Fitting an antibody to a helix-turn-helix regulator

The chemical problem at this site is to satisfy two unlike surfaces at once. Our target, a helix-turn-helix transcriptional regulator from Parasutterella, presents a greasy helical patch of phenylalanine and valines beside a loop of lysines and glutamate. An antibody Fv has to cover the first without stranding the charges of the second. Every structure and outcome here is a computer prediction, and none has been measured.

The target sequence is: MSELNNDTTNIGAGKAAPICGVEGYLTKGSLCAFLGGKEKPLGKSTINDWMKERGFPRPIRLSQTLKLWRVSEVVQWVEAQASANDDYLEEAK

The starting antibody is: VH: EVQLVQSGAEVKKPGESLKISCKGSGYSFTSHSIGWVRQMPGKGLEWMGIIYPSDSDTRYSPSFQGQVTISADKSISTAYLQWSSLKASDTAMYYCARNFGIGNTYYFWGQGTLVTVSS VL: DIQMTQSPSSLSASVGDRVTITCRASQSIDIFVNWYQQKPGKAPKLLIYANSYRASGVPSRFSGSGSGTDFTLTISSLQPEDFATYYCQQMWELPVTFGQGTKVEVK

This is the structural model for those sequences.
């Protein structure tokens, strides 16, 4: 598995940005932008908290410095969170 | 279940002020942004702006910058769209929508608020 | 700002037809396009997000494809409930922008 978004230097007339490119895999930086959008990317610490506490998908580790998230797993998790929002039900126990 | 319930239809005269509301329920209000979309009669969708309720960060389409005010009151889980002086050209349907959590994607929509501005 | 240009602006089709609607972005947006359906008097409904992912409950006859600047929404076999207006939208940056819409009408 190669580095997916390191060679993106321009998208149209804009700045270089890491983009989901290759067959539905994202680096952590690309994941944060994918979730939050360009202007307000999700915080990397939020991803860590979600993996720890909310069952967010874990990455495929290709090396010590290269971790990739499968887009299909991420979108599935987001859809489940959007329809459920049941954290408040757990507190009621 | 996530719901966005908007305030009722408004009939106004040019020059009057107006504030319409969008109440979110079924989710943590501060964890998702709310966007506002205008649709003039017989026309397409126009994005007006977005608010991030956690920090009140608000961004506007250039076409609407200075024309409307977007705000939120997180104590009652409500976003607002506001005009200080309505024009006849403000006659439109106004939707609020909540982001999905993937980019700027609007999955949950309010039912719309029809605003009619006529003399 | 990223402009989204849809074509056609309208089309006439019959139940069972394959319908194809295109959307072009003024600059590359990778796969960051959404598609919405809207019926008269109703709020828009998300159909496809991030180019190819169907929103929950959306029938498999709806599919999205493309990348970069050219994107396509396909309805493989039009059903009576599919007569509506369709909008593309880029999901990547602010300001959010929509295509002008494509009205799919009964022939």
């Amino acid at each position: 598995m190669s580095e997916l978004n390191n060679d993106t230097t321009n998208i149209g007339a804009g700045k270089a940005a890491p983009i989901c490119g290759v067959e539905g895999y994202l680096t952590k930086g690309s994941l944060c932008a994918f979730l939050g959008g360009k202007e307000k990317p999700l915080g990397k610490s939020t991803i860590n908290d979600w993996m720890k506490e909310r069952g967010f998908p874990r990455p495929i580790r290709l090396s010590q410095t290269l971790k990739l998230w499968r887009v299909s797993e991420v979108v599935q998790w987001v859809e489940a969170q959007a329809s459920a929002n049941d954290d408040y039900l757990e507190e009621a126990k | 279940e996530v719901q966005l319930v908007q305030s009722g239809a408004e009939v106004k005269k040019p020059g009057e002020s107006l504030k319409i509301s969008c109440k979110g329920s079924g989710y943590s209000f501060t964890s998702h942004s709310i966007g506002w979309v205008r649709q003039m009669p017989g026309k397409g969708l126009e994005w007006m702006g977005i608010i991030y309720p956690s920090d009140s960060d608000t961004r506007y389409s250039p076409s609407f910058q200075g024309q409307v005010t977007i705000s939120a009151d997180k104590s009652i889980s409500t976003a607002y769209l506001q005009w200080s002086s309505l024009k006849a050209s403000d006659t439109a349907m106004y939707y609020c929508a909540r982001n999905f959590g993937i980019g700027n994607t609007y999955y949950f929509w309010g039912q719309g608020t029809l605003v009619t501005v006529s003399s | 700002d990223i402009q989204m240009t849809q074509s056609p602006s309208s089309l006439s089709a019959s139940v069972g037809d394959r319908v194809t609607i295109t959307c072009r972005a003024s600059q590359s947006i990778d796969i960051f396009v959404n598609w919405y359906q809207q019926k008269p008097g109703k709020a828009p409904k998300l159909l496809i997000y991030a180019n190819s992912y169907r929103a929950s409950g959306v029938p498999s006859r709806f599919s999205g494809s493309g990348s970069g600047t050219d994107f396509t929404l396909t309805i493989s076999s039009l059903q009576p409930e599919d007569f509506a207006t369709y909008y593309c939208q880029q999901m990547w940056e602010l300001p959010v922008t929509f295509g002008q819409g494509t009205k799919v009408e009964v022939k």

Residues are numbered sequentially along each chain, not by an antibody numbering scheme. At the start, heavy-chain CDR-H3 and light-chain CDR-L1 and CDR-L2 cover the target's Phe34, Val71, Val75 and Val78, while CDR-H2 and CDR-L3 meet its Lys38, Glu39 and Lys40. Each design is compared with the parent sequence, meaning the best one so far.

Design 1. With light-chain Met91Phe, predicted affinity increases. The methionine in CDR-L3 only grazes the target's Phe34, whereas the phenylalanine rests against it in a somewhat repositioned complex. A flat, rigid ring probably covers this exposed aromatic side chain better than a flexible one does. This becomes the parent sequence.

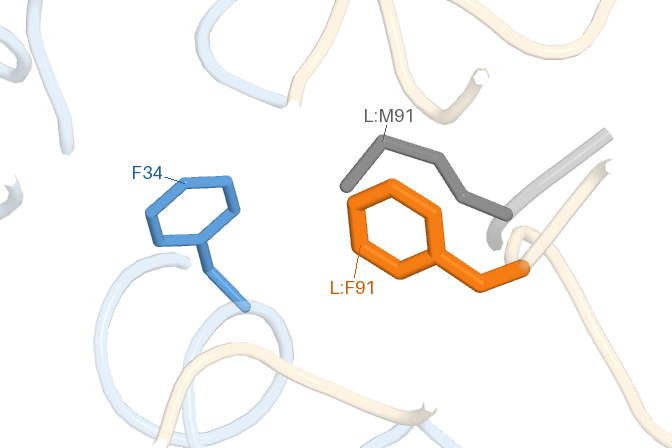
Light-chain Met91Phe beside target Phe34, with the old side chain in gray, the new one in orange and the target in blue. Throughout, dashed lines are the polar contacts of just the one model drawn; the text goes by what most predictions agree on, which may be fewer bonds.

Design 2. Heavy-chain Phe100Met + Gly103Ala ranks higher, and both CDR-H3 replacements are carried forward. Met100 keeps the contact with the target's Val78 and extends to Glu79. Ala103 preserves the glycine's backbone hydrogen bonds to target Phe34 and Leu35 and adds contact with Gly36. A methyl group may fill a small gap there and stiffen the loop, but we cannot divide the credit between the replacements.

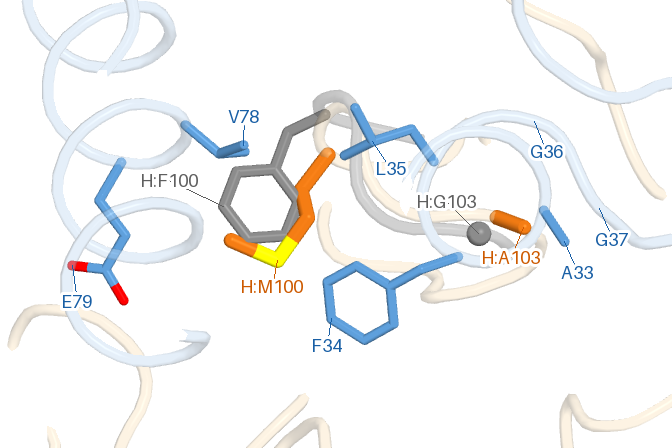
Heavy-chain Phe100Met + Gly103Ala with target Phe34, Leu35, Gly36, Val78 and Glu79.

Design 3. Light-chain Arg54Pro leaves predicted affinity about the same. Arginine and proline alike only brush the target's Glu79 from CDR-L2. The arginine makes no salt bridge, so there is apparently little to lose. The parent sequence stays.

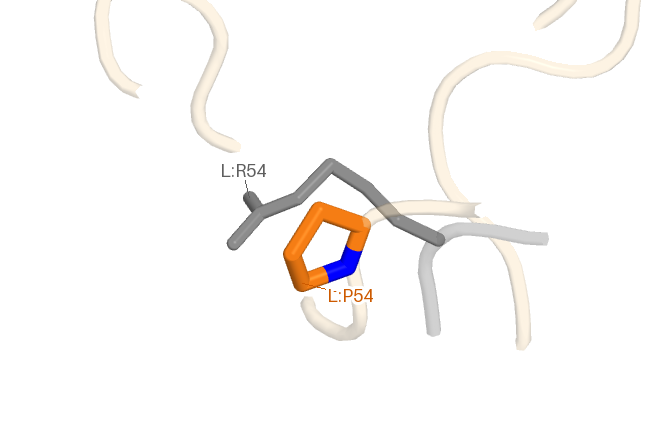
Light-chain Arg54Pro, with no target residue near enough to draw.

Design 4. Heavy-chain Gly26Ala + Tyr52Gln is predicted to bind more weakly, and we keep neither replacement. Tyr52 in CDR-H2 lies against the target's Lys40, where a ring can shelter the lysine's hydrocarbon stem; glutamine makes no lasting contact. Ala26 in CDR-H1 gains only a faint touch on target Asn85. The lost ring is the likelier cause, though it is not tested alone.

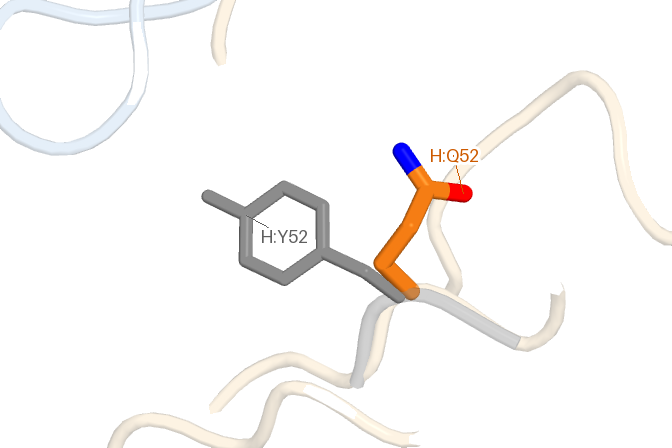
Heavy-chain Tyr52Gln, with the old binder laid onto the new pose and no target residue near enough to draw.

Design 5. For heavy-chain Asp57Leu, predicted affinity decreases. The CDR-H2 aspartate forms a salt bridge with the target's Lys40, which leucine hardly reaches. As the complex adjusts, light-chain Leu94 also loses its backbone hydrogen bond to target Glu39. This single replacement suggests that the lysine needs a charged partner here, and Asp57 stays.

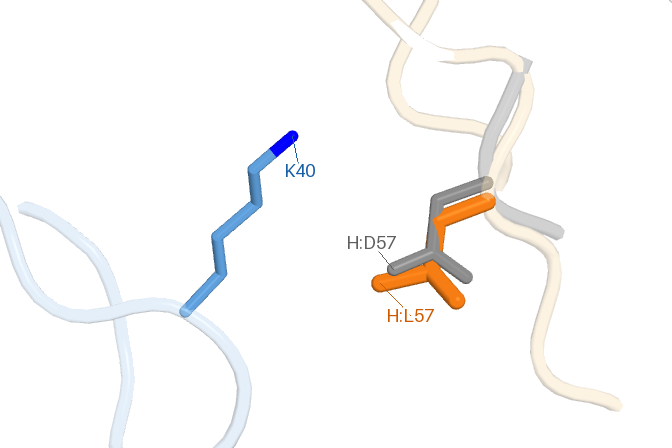
Heavy-chain Asp57Leu beside target Lys40.

Design 6. Heavy-chain Gly26Ser + light-chain Leu94Arg ranks far lower and is set aside. Ser26 merely skims the target's Asn85. Arg94 in CDR-L3 still touches target Glu39, but it loses the leucine's backbone hydrogen bond and forms no salt bridge in return. The nearby target lysines may repel it, and giving up the glycine could also strain CDR-H1.

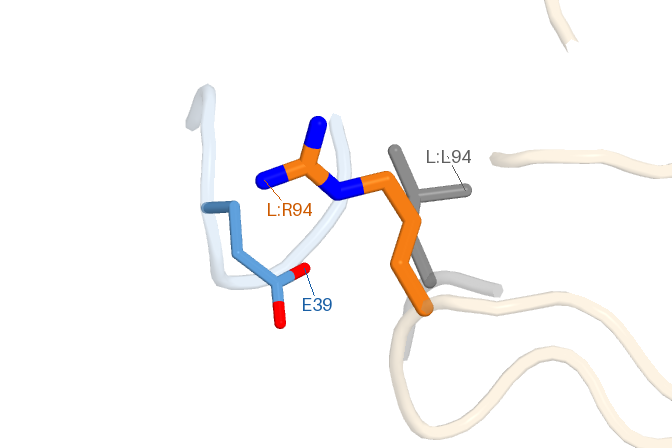
Light-chain Leu94Arg near target Glu39, with the old binder laid onto the new pose.

Design 7. Light-chain Ile31Phe + Phe32Tyr is a better predicted binder and becomes the parent sequence. In CDR-L1, Ile31 scarcely reaches the target's Val71, while Phe31 meets both Val71 and Phe34. Tyr32 keeps the existing ring contact with Phe34. Across the interface, heavy-chain Asp57 settles against target Lys40, and heavy-chain Arg59 gains a hydrogen bond to the backbone of target Glu39. Fuller coverage of the greasy patch plausibly helps, although the replacements arrive together.

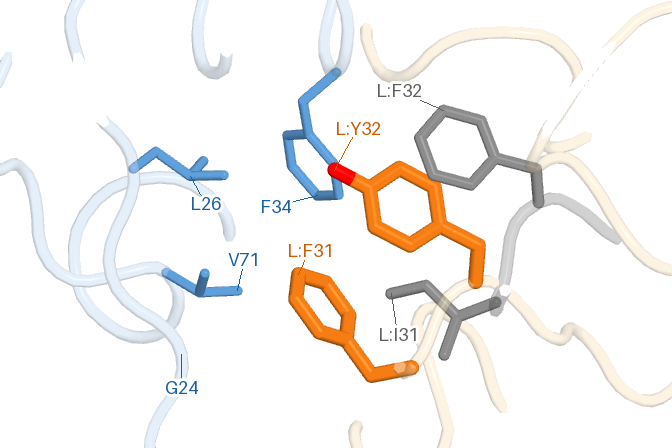
Light-chain Ile31Phe + Phe32Tyr with target Leu26, Phe34 and Val71.

Design 8. With heavy-chain Ile102Arg, predicted affinity decreases sharply. The CDR-H3 isoleucine nestles among the target's Phe34, Val75 and Val78. Arginine abandons them for Leu35 and Gly36, and heavy-chain Ala103 loses its backbone hydrogen bond to Phe34. New contacts from heavy-chain Tyr107 and Phe108 do not compensate. A charged group is costly to bury, which probably explains the rearrangement, so we retain Ile102.

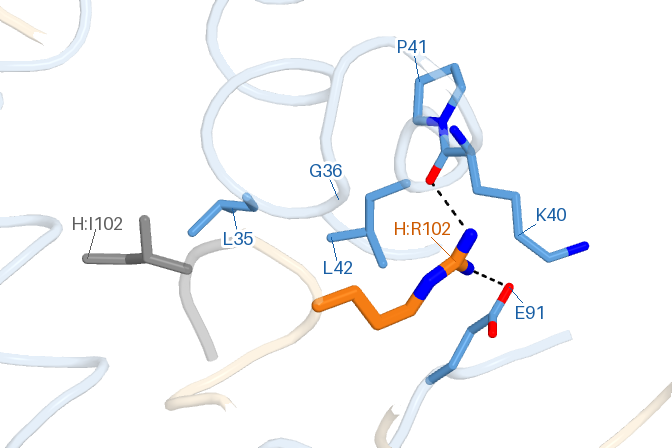
Heavy-chain Ile102Arg near target Leu35, Gly36 and Lys40, with the old binder laid onto the new pose.

Design 9. Heavy-chain Asp57Trp + light-chain Leu94Arg is a poorer predicted binder, and the parent sequence stands. Tryptophan lies across the target's Glu39 and Lys40 but cannot replace the salt bridge. Arg94 again lacks the backbone hydrogen bond to Glu39, and light-chain Glu93 loses its salt bridge to target Lys38. Heavy-chain Arg59 now pairs with the charge of Glu39, yet the rearranged network seems a poor exchange.

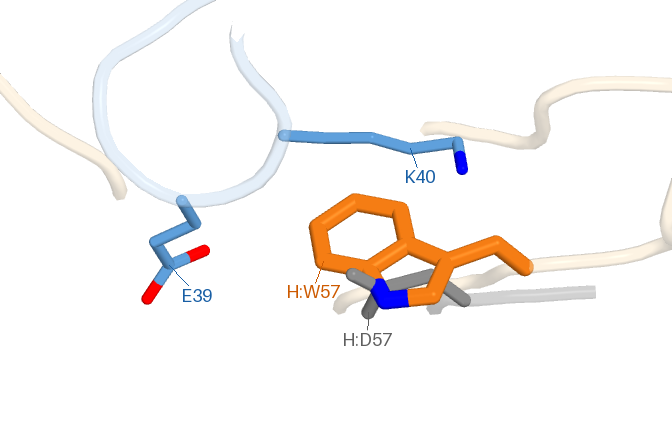
Heavy-chain Asp57Trp beside target Glu39 and Lys40.

Design 10. Heavy-chain Phe108Lys + light-chain Ala55Arg ranks about level with the parent sequence, which we keep. Lys108 in CDR-H3 and Arg55 in CDR-L2 are near the target's Asp86 and Glu79 respectively, but they remain as marginal as the residues they replace. Opposite charges that never pair seem to offer little. Light-chain Tyr53 also loses its hydrogen bond to the backbone of target Ser72, with no evident net cost.

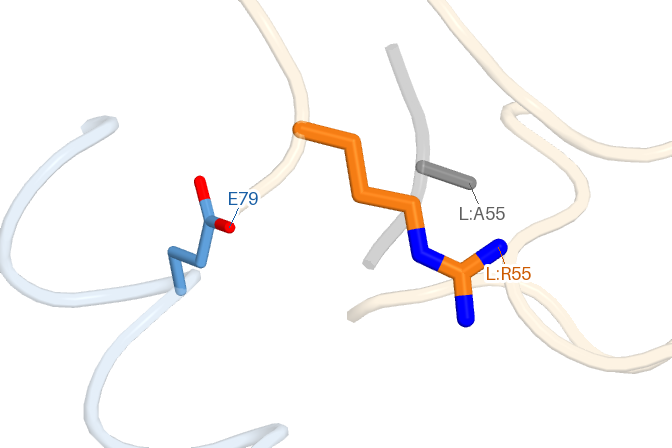
Light-chain Ala55Arg near target Glu79.

Design 11. Heavy-chain Ala103Ser + light-chain Tyr53Leu ranks lower and is not carried forward. Ser103 retains the alanine's contacts and adds a hydrogen bond to the backbone of target Phe34. In CDR-L2, however, Tyr53 spans the target's Val71, Ser72 and Val75, while leucine reaches only Val75. Light-chain Ala50 also leaves Phe34, and light-chain Leu94 loses its bond to target Glu39. The lost coverage may outweigh the new hydrogen bonds formed here and at Glu39.

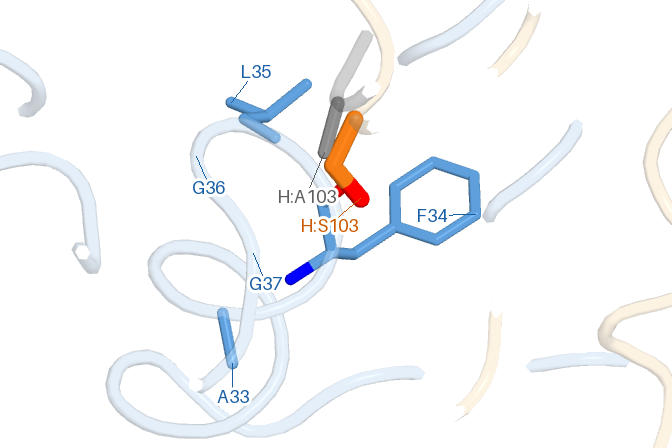
Heavy-chain Ala103Ser with target Phe34, Leu35 and Gly36.

Design 12. Heavy-chain Asp55Arg + Gly101Ser is predicted to bind more weakly, so both are dropped. Asp55 in CDR-H2 shares the target's Lys40 with heavy-chain Asp57; arginine reverses the charge and loses the contact. Ser101 in CDR-H3 sits as loosely by target Leu35 and Val78 as glycine does, but neighbouring Met100 slips off Val78. The broken salt bridge is a natural suspect, though either replacement could contribute.

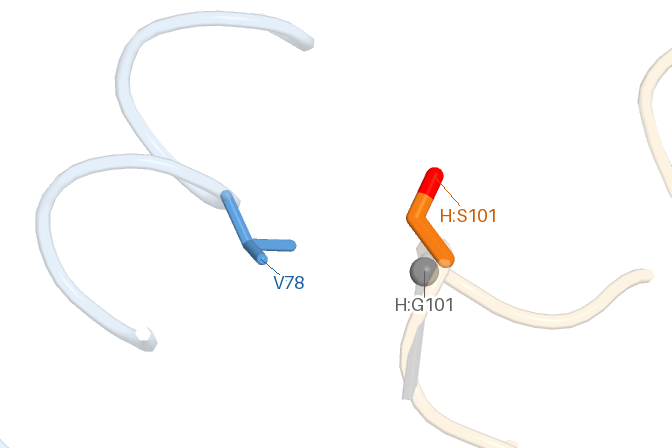
Heavy-chain Gly101Ser beside target Val78.

Design 13. For heavy-chain Tyr52Ile + light-chain Phe31Ile, predicted affinity decreases, and the parent sequence is unchanged. Ile52 still contacts the target's Lys40. Restoring Ile31 gives up target Phe34 and most of the contact with Val71. The extra contacts that heavy-chain Asp57 and Arg59 gained in design 7 disappear too. This fits a useful role for the Phe31 ring, but a second ring is removed at the same time.

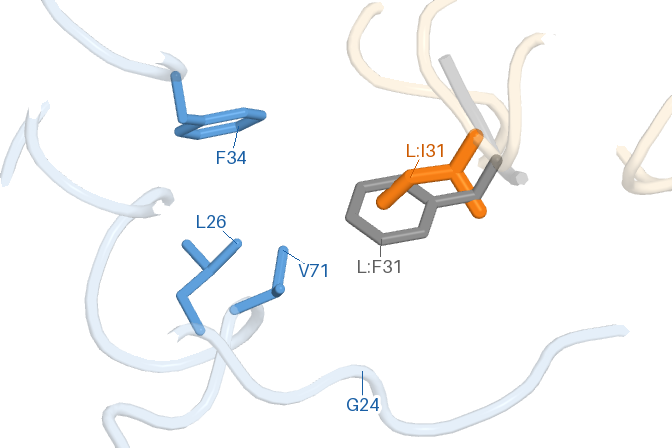
Light-chain Phe31Ile with target Leu26, Phe34 and Val71.

Design 14. Heavy-chain Gly101Asn + light-chain Phe91Trp is a much poorer predicted binder and is discarded. Locally it looks reasonable: Asn101 gains contact with the target's Val78, and Trp91 still meets Phe34. But heavy-chain Ile102 leaves target Val75, light-chain Phe31 leaves Val71, and light-chain Ala50 leaves Phe34. Added bulk at one or both positions may wedge the surrounding residues away from the patch.

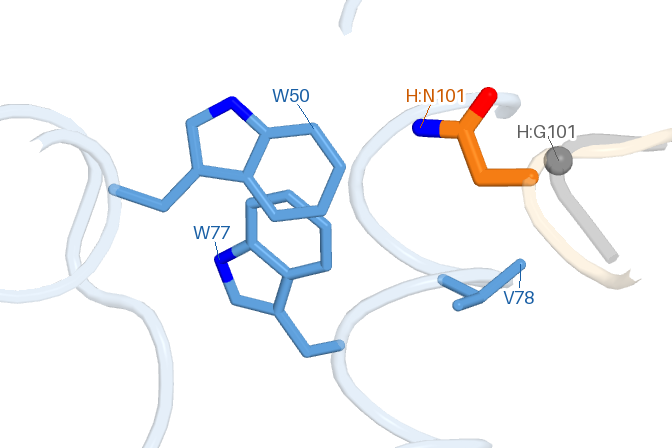
Heavy-chain Gly101Asn among target Trp50, Trp77 and Val78.

Design 15. With light-chain Tyr53Leu + Ser56Gly, the antibody ranks lower, and we keep the parent sequence. Leucine again holds only the target's Val75, and Gly56 loses the backbone hydrogen bond that serine makes to target Glu79. Heavy-chain Met100 and Ile102 both come away from target Val78. CDR-L2 may therefore help seat CDR-H3 as well as making its own contacts.

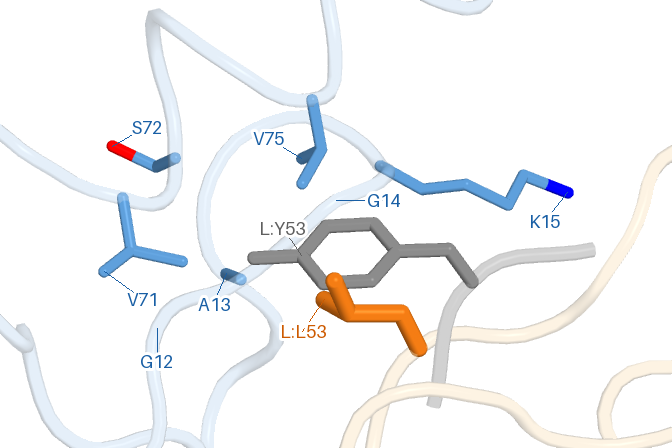
Light-chain Tyr53Leu with target Val71, Ser72 and Val75.

Design 16. Heavy-chain Ser28Thr + light-chain Glu93Ser makes no appreciable difference to predicted affinity and is not adopted. Position 28 in CDR-H1 stays clear of the target. Ser93 in CDR-L3 gives up the glutamate's salt bridge to target Lys38, leaving only glancing contact. That pair seems dispensable, perhaps because water readily takes its place.

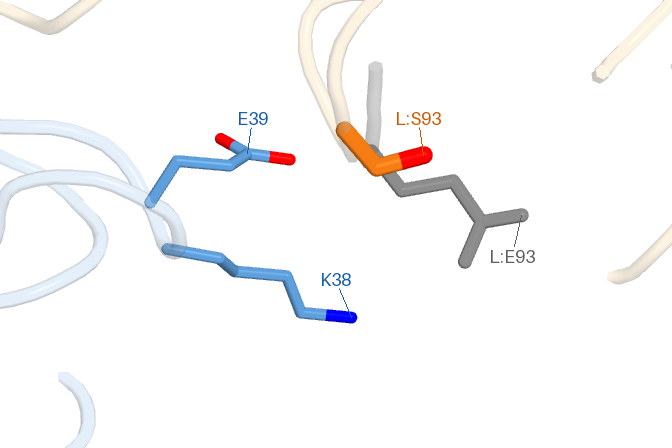
Light-chain Glu93Ser near target Lys38 and Glu39.

Design 17. Light-chain Tyr53His + Glu93Tyr is a poorer predicted binder, so the parent sequence remains. Histidine touches the target's Ser72 and Val75 but loses Val71 and the hydrogen bond to Ser72. Tyr93 leans on target Lys38 without a salt bridge. Since design 16 tolerates losing that bridge, suspicion falls on the smaller ring at position 53, although tyrosine at 93 may carry a cost of its own.

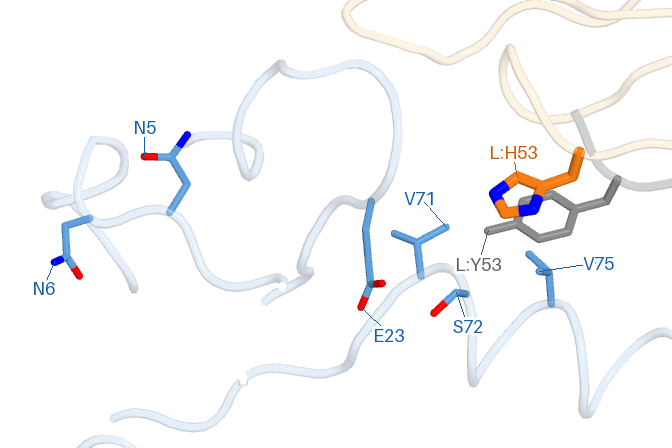
Light-chain Tyr53His with target Val71, Ser72 and Val75.

Design 18. Heavy-chain Met100Phe + light-chain Tyr32Phe ranks about the same and does not displace the parent sequence. Both restore starting residues. Phe100 keeps the target's Val78 and trades Glu79 for Ala82 and Tyr88, while Phe32 still meets target Phe34. Light-chain Ser56 loses its bond to Glu79 as the complex shifts. The tie hints that heavy-chain Ala103 and light-chain Phe31 matter more in the earlier gains, though opposing effects could cancel here.

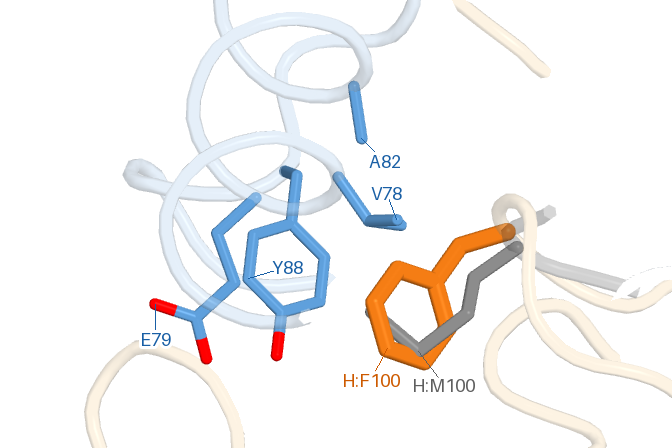
Heavy-chain Met100Phe with target Val78, Glu79, Ala82 and Tyr88.

The best overall is design 7, which carries heavy-chain Phe100Met + Gly103Ala and light-chain Ile31Phe + Phe32Tyr + Met91Phe. It is predicted to bind far more tightly than the starting antibody, and its interface is modelled with confidence.

Its sequence is: VH: EVQLVQSGAEVKKPGESLKISCKGSGYSFTSHSIGWVRQMPGKGLEWMGIIYPSDSDTRYSPSFQGQVTISADKSISTAYLQWSSLKASDTAMYYCARNMGIANTYYFWGQGTLVTVSS VL: DIQMTQSPSSLSASVGDRVTITCRASQSIDFYVNWYQQKPGKAPKLLIYANSYRASGVPSRFSGSGSGTDFTLTISSLQPEDFATYYCQQFWELPVTFGQGTKVEVK

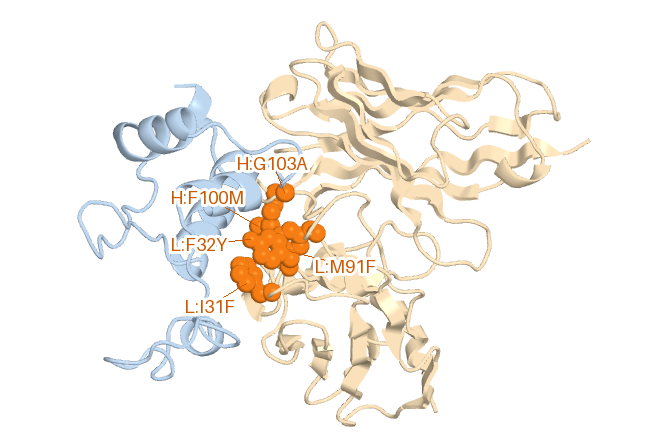
The whole final complex, with the target in pale blue, the binder in pale orange and the side chains that differ from the start as orange spheres.

So what does this target want? On its helical patch, the predictions favor close hydrophobic coverage. That means aromatic rings at light-chain 31, 32 and 91 around target Phe34, heavy-chain Ile102 among Phe34, Val75 and Val78, and light-chain Tyr53 reaching from Val71 to Val75. They favor a small residue at heavy-chain 103, with its backbone bonded to target Phe34 and Leu35, and appear to accept methionine or phenylalanine at heavy-chain 100.

On the charged loop, they favor heavy-chain Asp55, Asp57 and Tyr52 around target Lys40, with light-chain Leu94 holding its backbone bond to Glu39. The salt bridge to target Lys38 looks optional.

The clearest things to avoid are arginine at heavy-chain 102 and a greasy residue in place of heavy-chain Asp57. With less certainty, because these replacements come in pairs, the predictions also disfavor arginine at heavy-chain 55 or light-chain 94, a smaller side chain at light-chain 53, and extra bulk at heavy-chain 101 or beyond phenylalanine at light-chain 91.